# A nanobody against the DUF3572 domain-containing protein of Rhodospirillum rubrum

Target sequence: MAPRSSLTPPDAAQALALRALTEIAGDDDLLGRFLVQTGCGPDALRRRITDPAFLGAVLDFILESDATVTRIALALDVPPGRLATARSLLPGATPEGSP

Starting nanobody, numbered sequentially along the chain: QVQLQESGGGLVQAGGSLRLSCAASGTIGNVGLFGWYRQAPGKERELVAGIAKILIASYADSVKSRFTISRDNAKNTVYLQMNSLKPEDTAVYYCAARVAGRDQKTYWGQGTQVTVSS

In silico complex, binder last:
């Protein structure tokens, strides 16, 4: 019997996004820009990290800049494309589904 | 510039607990991100847990619910509480610290051995 992952693809995407948020939060400048972009206060962050739509917003922030994608992908030891794939598995990912 | 001093490793029976500590010192004040990594023989080093200054934490799936990372910002110290230890948790555990800056330099401890016997 083949081993299988303990996470479904959407669960793996949420876990990756949370790891990415931890990286963002470790850099005061990057965290500040993220909080401005999302309108989220620092206290609200801890409540929202279980919300898949919020985790999608984390990946949106990263994906706006090639430099940020490269930096975060390196820190997480994943291919840069993994971040975009993870975004596609979280709520709010489809601009084509919304004009 | 930053020195990391680890403690708390050792030999423990399966089902037991250990608490690792790592204090950061040196001429750089603020650690933005602490992490615990581990490497078992023949395996790649893996991130176990990380925690930011504002106390946002993340965990590897394999240790979720059994391990808890915490930090004391006043002491520049990070902890890893390891409960319900299993033989597969046997590894050298490394403390890592990232200090704010342009180059995002990561500092590493020397590693501490954790051995879980059946």
């Amino acid at each position: 019997m083949a081993p299988r992952s303990s996470l479904t693809p959407p669960d793996a995407a949420q876990a990756l996004a949370l790891r990415a948020l931890t990286e963002i939060a470790g850099d005061d400048d990057l965290l500040g820009r993220f909080l401005v972009q999302t309108g989220c206060g620092p206290d609200a962050l801890r409540r929202r990290i279980t919300d898949p739509a919020f985790l999608g917003a984390v990946l949106d922030f990263i994906l706006e800049s090639d430099a940020t994608v490269t930096r975060i992908a390196l820190a997480l030891d994943v291919p840069p494309g993994r971040l975009a794939t993870a975004r596609s598995l979280l709520p709010g990912a489809t601009p084509e589904g919304s004009p | 510039q930053v020195q990391l001093q680890e403690s708390g490793g050792g030999l423990v029976q399966a089902g037991g607990s250990l608490r690792l500590s790592c204090a950061a010192s040196g001429t750089i004040g603020n650690v933005g991100l602490f992490g615990w990594y581990r490497q078992a023989p023949g395996k790649e080093r893996e991130l176990v847990a990380g925690i930011a200054k504002i106390l946002i934490a993340s965990y590897a799936d394999s240790v979720k619910s059994r391990f808890t990372i915490s930090r004391d910002n006043a002491k520049n110290t990070v902890y890893l509480q390891m409960n319900s230890l299993k033989p597969e948790d046997t590894a050298v555990y490394y403390c890592a610290a990232r200090v704010a800056g342009r180059d995002q330099k990561t500092y590493w401890g020397q590693g501490t051995q954790v051995t879980v016997s059946s």

Every structure and effect here is computed, and none has been confirmed by experiment.

## The CDR2 side of the interface

We begin with S58R, in the binder's CDR2, and predicted affinity decreases sharply. In the starting design, our first reference, this serine rests against target L18 and R19 and hydrogen-bonds to T22. With arginine, the nanobody can no longer be placed reliably on the target. A long, positive side chain is probably unwelcome beside the target's own R19.

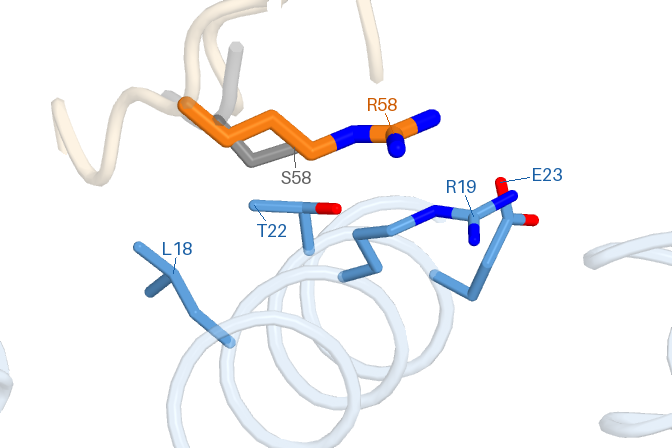
S58R beside target L18, R19, T22 and E23, with the old side chain gray, the new one orange and the target residues blue. The close-ups each come from a single predicted structure, whose polar contacts are dashed; the description keeps to bonds found in a majority of the models.

At the same position, S58Y leaves predicted affinity about unchanged. The tyrosine lies against target R19 but gives up L18 and the hydrogen bond to T22, while binder I56 loses touch with target R46. The ring's broad surface may offset those losses, so size alone seems not to be arginine's problem. We keep the serine.

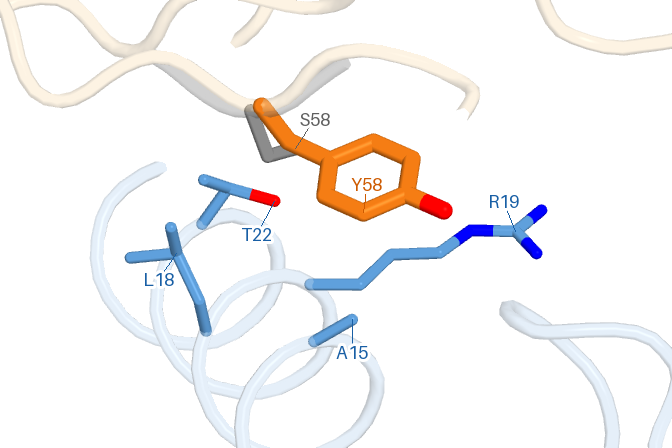
S58Y with target A15, L18, R19 and T22.

With A52G, also in CDR2, predicted affinity decreases. The alanine's methyl group sits against target A25, whereas glycine only grazes T22, A25 and G26. Farther away, binder Q104 loses its hydrogen bond to target D27. Removing the methyl plausibly costs a small hydrophobic contact and loosens the loop, and the reference stays as it is.

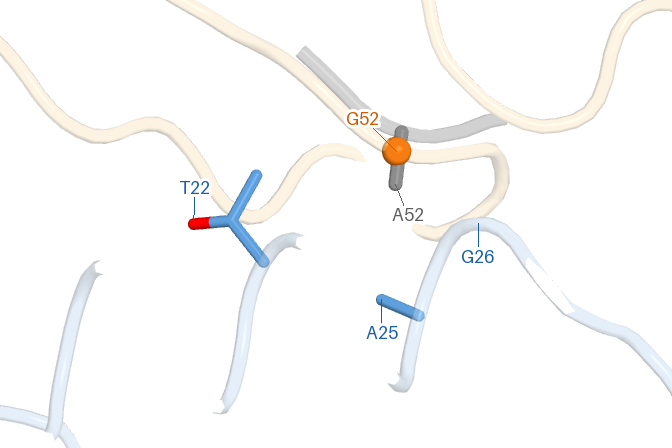
A52G with target T22, A25 and G26.

Now take I56P+R98N, spanning CDR2 and CDR3: a large decrease in predicted affinity. In the reference, binder I56 nestles among target L21, L45 and R46, and binder R98 forms a salt bridge with target E23. The mutant has no dependable binding arrangement. Proline shortens the hydrophobic side chain and constrains the backbone, and asparagine removes the charge. Either could be responsible, and we keep neither.

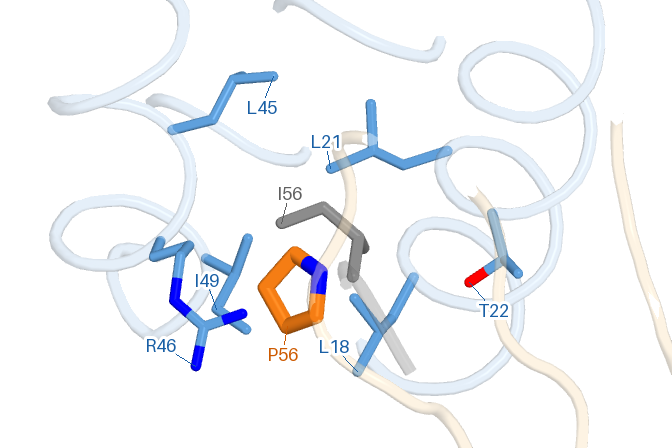
I56P, with the mutant laid onto the reference pose, among target L18, L21, T22, L45, R46 and I49.

## CDR3 and the neighbouring loops

K53R+A100S again pairs a CDR2 substitution with one in CDR3, and predicted affinity increases. Neither original residue has a consistent partner on the target. R53 still has none, but the hydroxyl-bearing S100 hydrogen-bonds to target D28. That bond is a tempting explanation, although we cannot divide the credit between substitutions made together. This mutant becomes the reference.

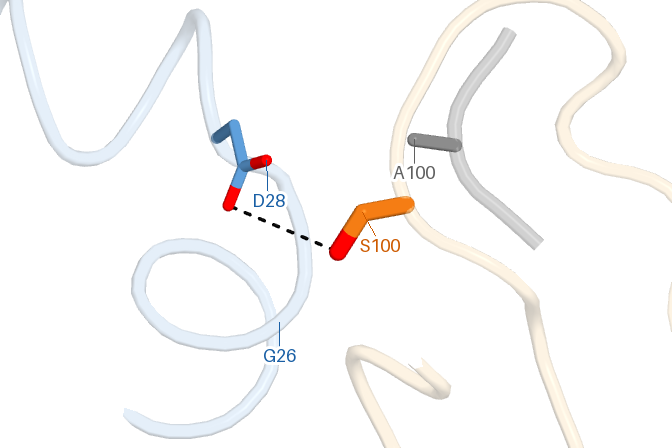
A100S with target G26 and D28.

One step along CDR3, G101T increases predicted affinity. The glycine makes no lasting contact. The threonine fits against target E23 and G26 and hydrogen-bonds to the backbone of E23 and D27, while its own backbone bonds to the G26 backbone and to target R71.

There is a price: binder L33 loses its close contact with target E23, binder I56 with target A25, and binder S58 its hydrogen bond to target T22. Presumably the new network outweighs all this, with a short, branched side chain steadying the loop and offering a hydroxyl where a target helix ends. We carry T101 forward.

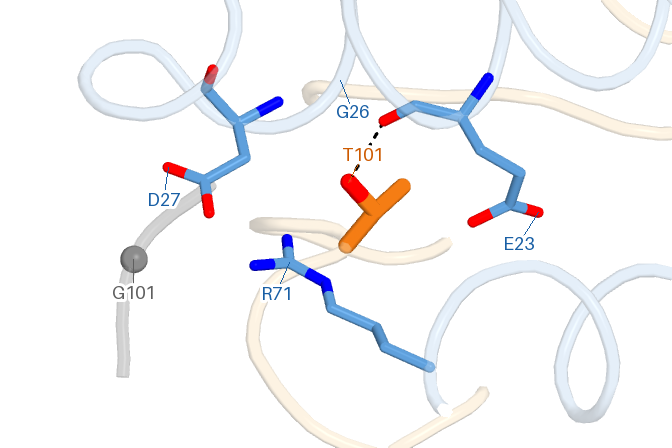
G101T, with the old binder laid onto the new pose, beside target E23, G26, D27 and R71.

For S58N+T101Y, predicted affinity decreases steeply. Binder N58 keeps the contacts with target L18 and R19 and even recovers the hydrogen bond to T22. Binder Y101, however, merely brushes target D27, and the threonine's network is gone. The likely reading is that a ring cannot fit where threonine does, though the pair does not prove it. The reference stands.

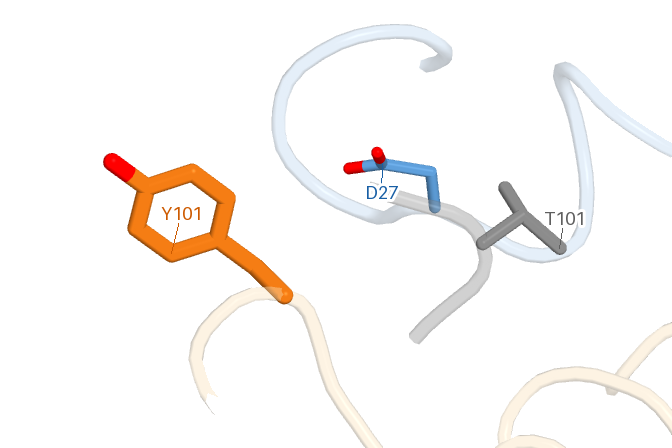
T101Y, with the old binder laid onto the new pose, near target D27.

G32D+S100D places an aspartate in both CDR1 and CDR3, and the decrease in predicted affinity is large. In the reference, binder G32 lightly touches target G26, and binder S100 by now only skims target G26 and D27. The mutant's placement is too uncertain to read contacts from. The target's D27, D28 and D29 make this stretch acidic, so repulsion is a reasonable guess, as is crowding at binder position 32. Both substitutions are dropped.

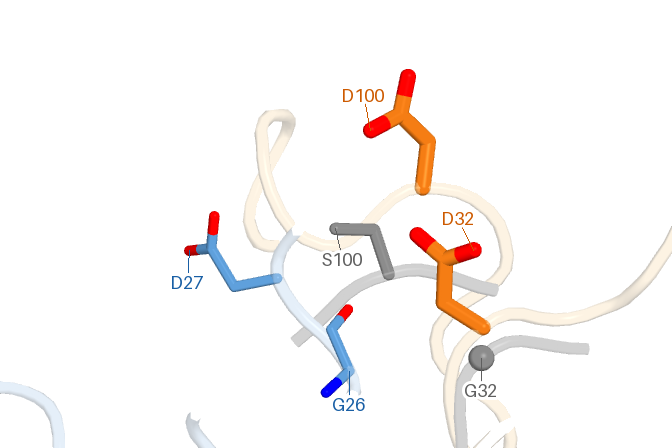
G32D+S100D with target G26 and D27.

## CDR1 and the target's helical face

Next comes L33E, in CDR1, which greatly decreases predicted affinity. The leucine has only glancing contact with target T22 and E23 in this reference, yet glutamate leaves the complex without a well-defined arrangement. Notice that even a lightly engaged position can be selective, here probably because the substitution sets one acid opposite another. Leucine stays.

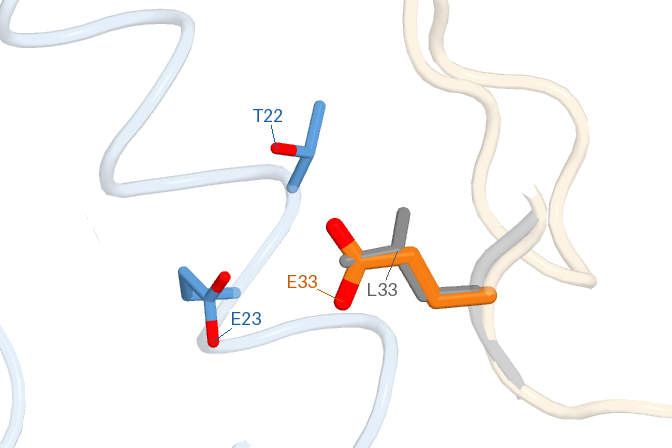
L33E, with the mutant laid onto the reference pose, beside target T22 and E23.

Predicted affinity increases with S58Y+R98K. Binder Y58 keeps target L18 and R19 and reaches along the helix to A15, while binder K98 preserves the salt bridge to target E23. Elsewhere, binder L33 closes on target E23 again, binder R102 meets target D27, and binder Q104 hydrogen-bonds to the backbone of target R71.

Remember that S58Y alone makes little difference in the starting design. The gain could come from the lysine, from tyrosine in its new surroundings, or from both. Both enter the reference.

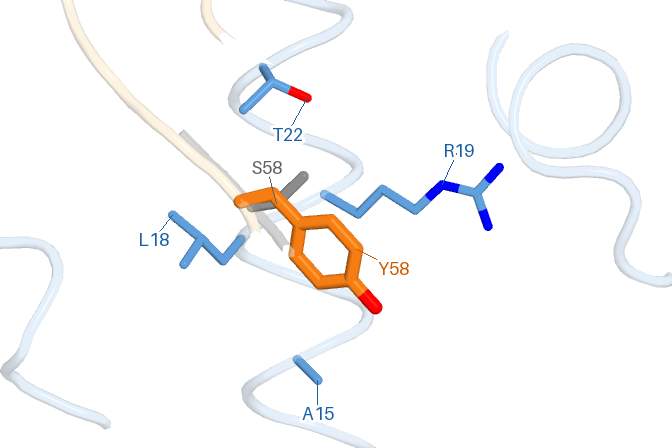
S58Y, as part of S58Y+R98K, with target A15, L18, R19 and T22.

Back in CDR1, G32R brings a sharp decrease in predicted affinity. The glycine lies just within reach of target A25 and G26, and with arginine no trustworthy complex emerges. You might expect a positive charge to suit the target's nearby aspartates. The result suggests instead that this spot needs glycine's small size or backbone freedom, and we retain G32.

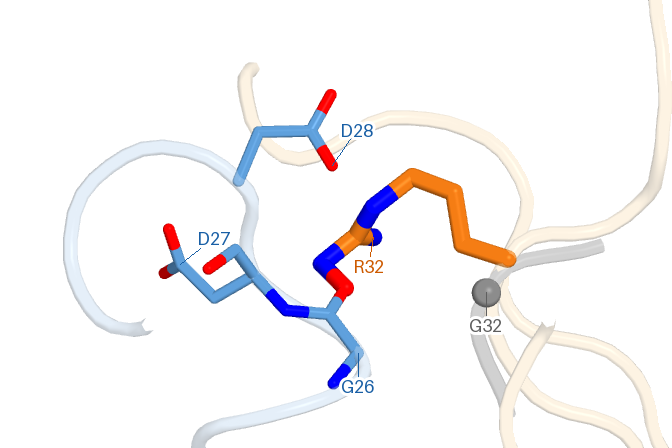
G32R with target G26, D27 and D28.

I28T, earlier in the same loop, makes no appreciable difference to predicted affinity. Neither isoleucine nor threonine holds a contact with the target, which probably explains why trading a hydrophobic side chain for a polar one matters so little. The reference keeps I28.

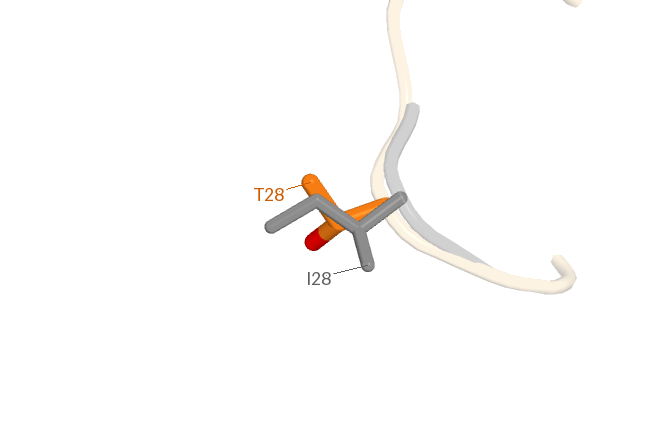
I28T, with no target residue near enough to draw.

With Y58Q+K98Y, in CDR2 and CDR3, predicted affinity decreases greatly. This takes away both the ring that covers target A15, L18 and R19 and the positive charge paired with target E23, and the mutant cannot be positioned with any certainty. Binder position 58 accepts residues as different as serine and tyrosine, so the lost charge is the stronger suspect, but it is not tested alone. We keep Y58 and K98.

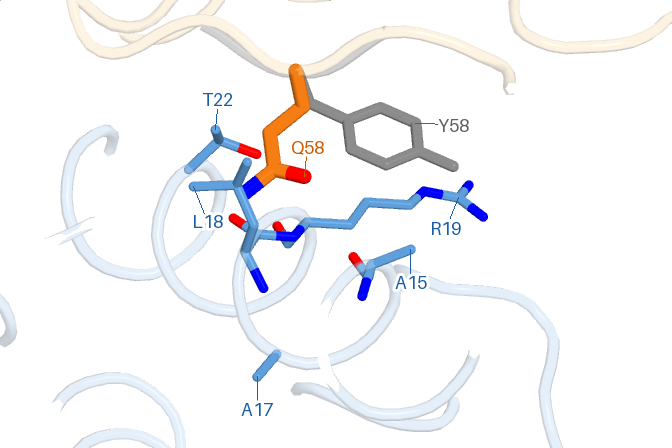
Y58Q, with the mutant laid onto the reference pose, beside target A15, A17, L18, R19 and T22.

## Around target T22

At the base of CDR2, G50S gives an increase in predicted affinity. Glycine has no regular contact here, and serine makes only a faint one with target T22. The contacts do not really explain the gain. Perhaps serine fills a small gap or firms up the backbone. This mutant is our new reference.

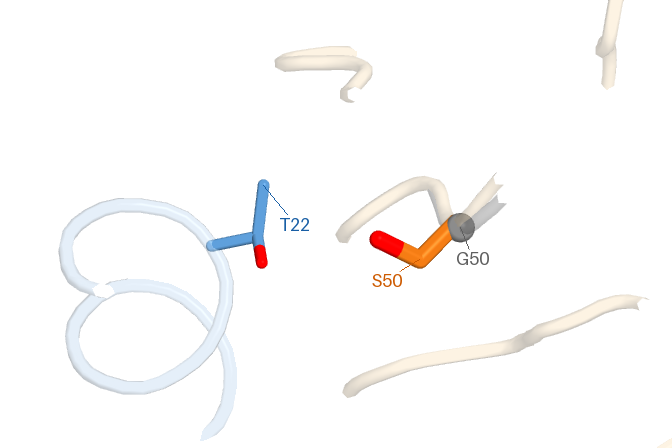
G50S with target T22.

L33E returns in this newer background, and predicted affinity again decreases sharply. This time we can inspect the contacts. Leucine rests against target T22 and E23. Glutamate still touches T22 and adds a hydrogen bond to it, but brings its negative charge close to E23. In addition, binder R102 approaches the like-charged target R71, and binder T101 loses its bond to the backbone of target D27. The new hydrogen bond apparently cannot pay for the repulsion and disturbance, so L33 remains.

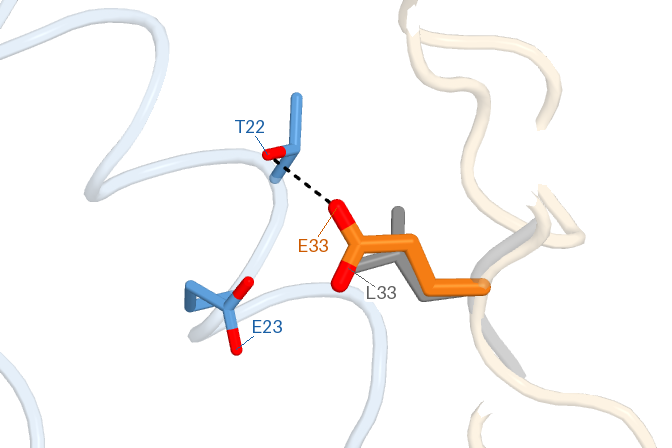
L33E with target T22 and E23.

## Around target G26 and R71

T101I+Q104H, both in CDR3, produces a large decrease in predicted affinity. Binder T101 bonds with target E23, G26, D27 and R71, whereas isoleucine, similarly branched but larger and without a hydroxyl, holds no contact. Binder Q104 bonds to the backbone of target R71 and leans on L74, while histidine touches and bonds to R71 but leaves L74. Binder S50 gains a hydrogen bond to target T22. The lost threonine network seems the likeliest cause, though histidine may contribute, and we take neither substitution.

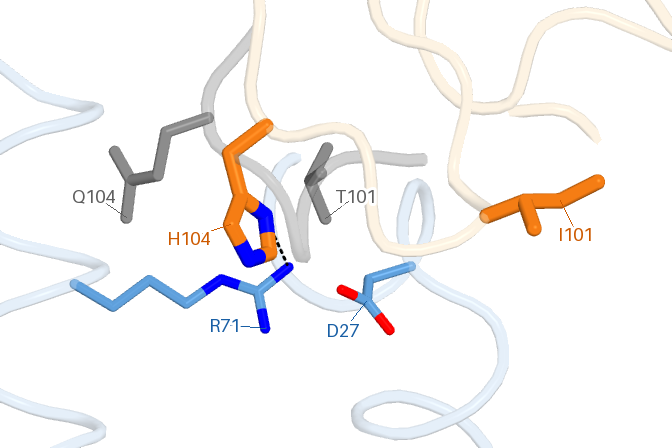
T101I+Q104H, with the old binder laid onto the new pose, beside target D27 and R71.

For G32N+K98R, in CDR1 and CDR3, predicted affinity decreases steeply. Locally, little looks amiss: binder N32 sits more closely against target G26 than glycine does, and binder R98 keeps the salt bridge to target E23. But look at binder T101. It gains a contact with target D27 while losing its packing and hydrogen bond with E23 and its backbone pairing with G26. Since earlier references accommodate R98 alongside that network, asparagine may be crowding the threonine out, although the two effects are not separated. The reference is unchanged.

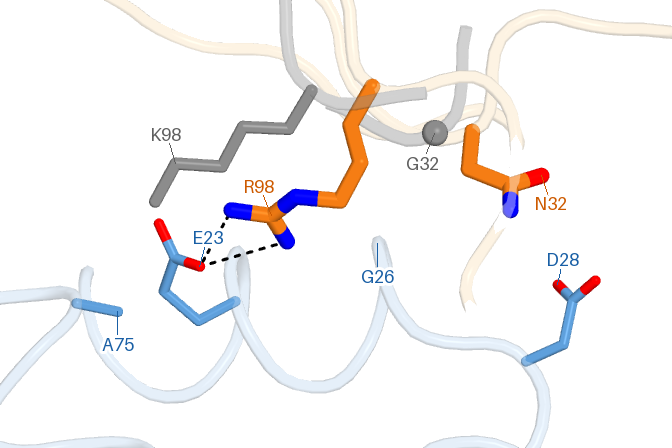
G32N+K98R with target E23, G26, D28 and A75.

## The whole interface

The best design carries G50S+K53R+S58Y+R98K+A100S+G101T. Its predicted affinity is far higher than that of the start, and its interface is modelled with confidence.

Final sequence: QVQLQESGGGLVQAGGSLRLSCAASGTIGNVGLFGWYRQAPGKERELVASIARILIAYYADSVKSRFTISRDNAKNTVYLQMNSLKPEDTAVYYCAAKVSTRDQKTYWGQGTQVTVSS

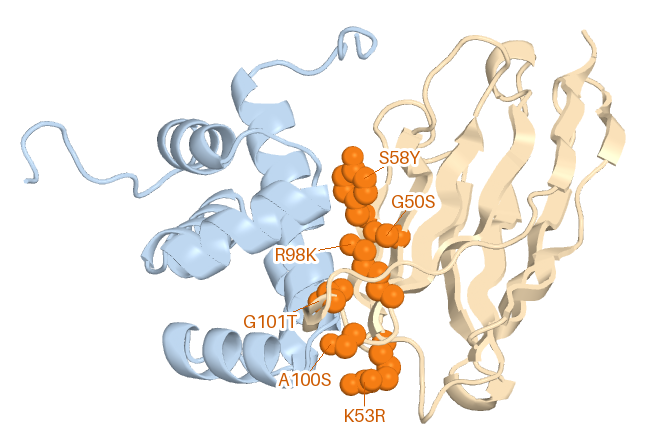
The final complex, with the target pale blue, the binder pale orange and the side chains that differ from the start as orange spheres.

So what does this target want? Along its helices, the predictions favor hydrophobic side chains from CDR2: binder A52 against target A25, I54 against target A25 and L31, and I56 among target L21, L45, R46 and I49. Binder Y58 covers target A15, L18 and R19, though serine is tolerated there. Near target T22, they favor leucine at binder position 33 and serine over glycine at 50. The framework contributes too, with L47 on target R19 and D61 at target S6 and L7.

Where the helix gives way to the acidic stretch, they favor a compact hydroxyl side chain, binder T101, bonding to the target's backbone and to R71, with binder Q104 alongside at target R71 and L74. The target's acids are met by positive side chains: in the final model, binder K98 pairs with target E23, R53 with target D28, and R102 with target D29.

The clearest things to avoid, on these predictions, are glutamate at binder position 33, arginine at 32 or 58, and glycine at 52. The double mutants add more tentative advice: keep glycine at 32, isoleucine at 56 and a positive charge at 98, and keep acids away from 100 and larger hydrophobic side chains away from 101.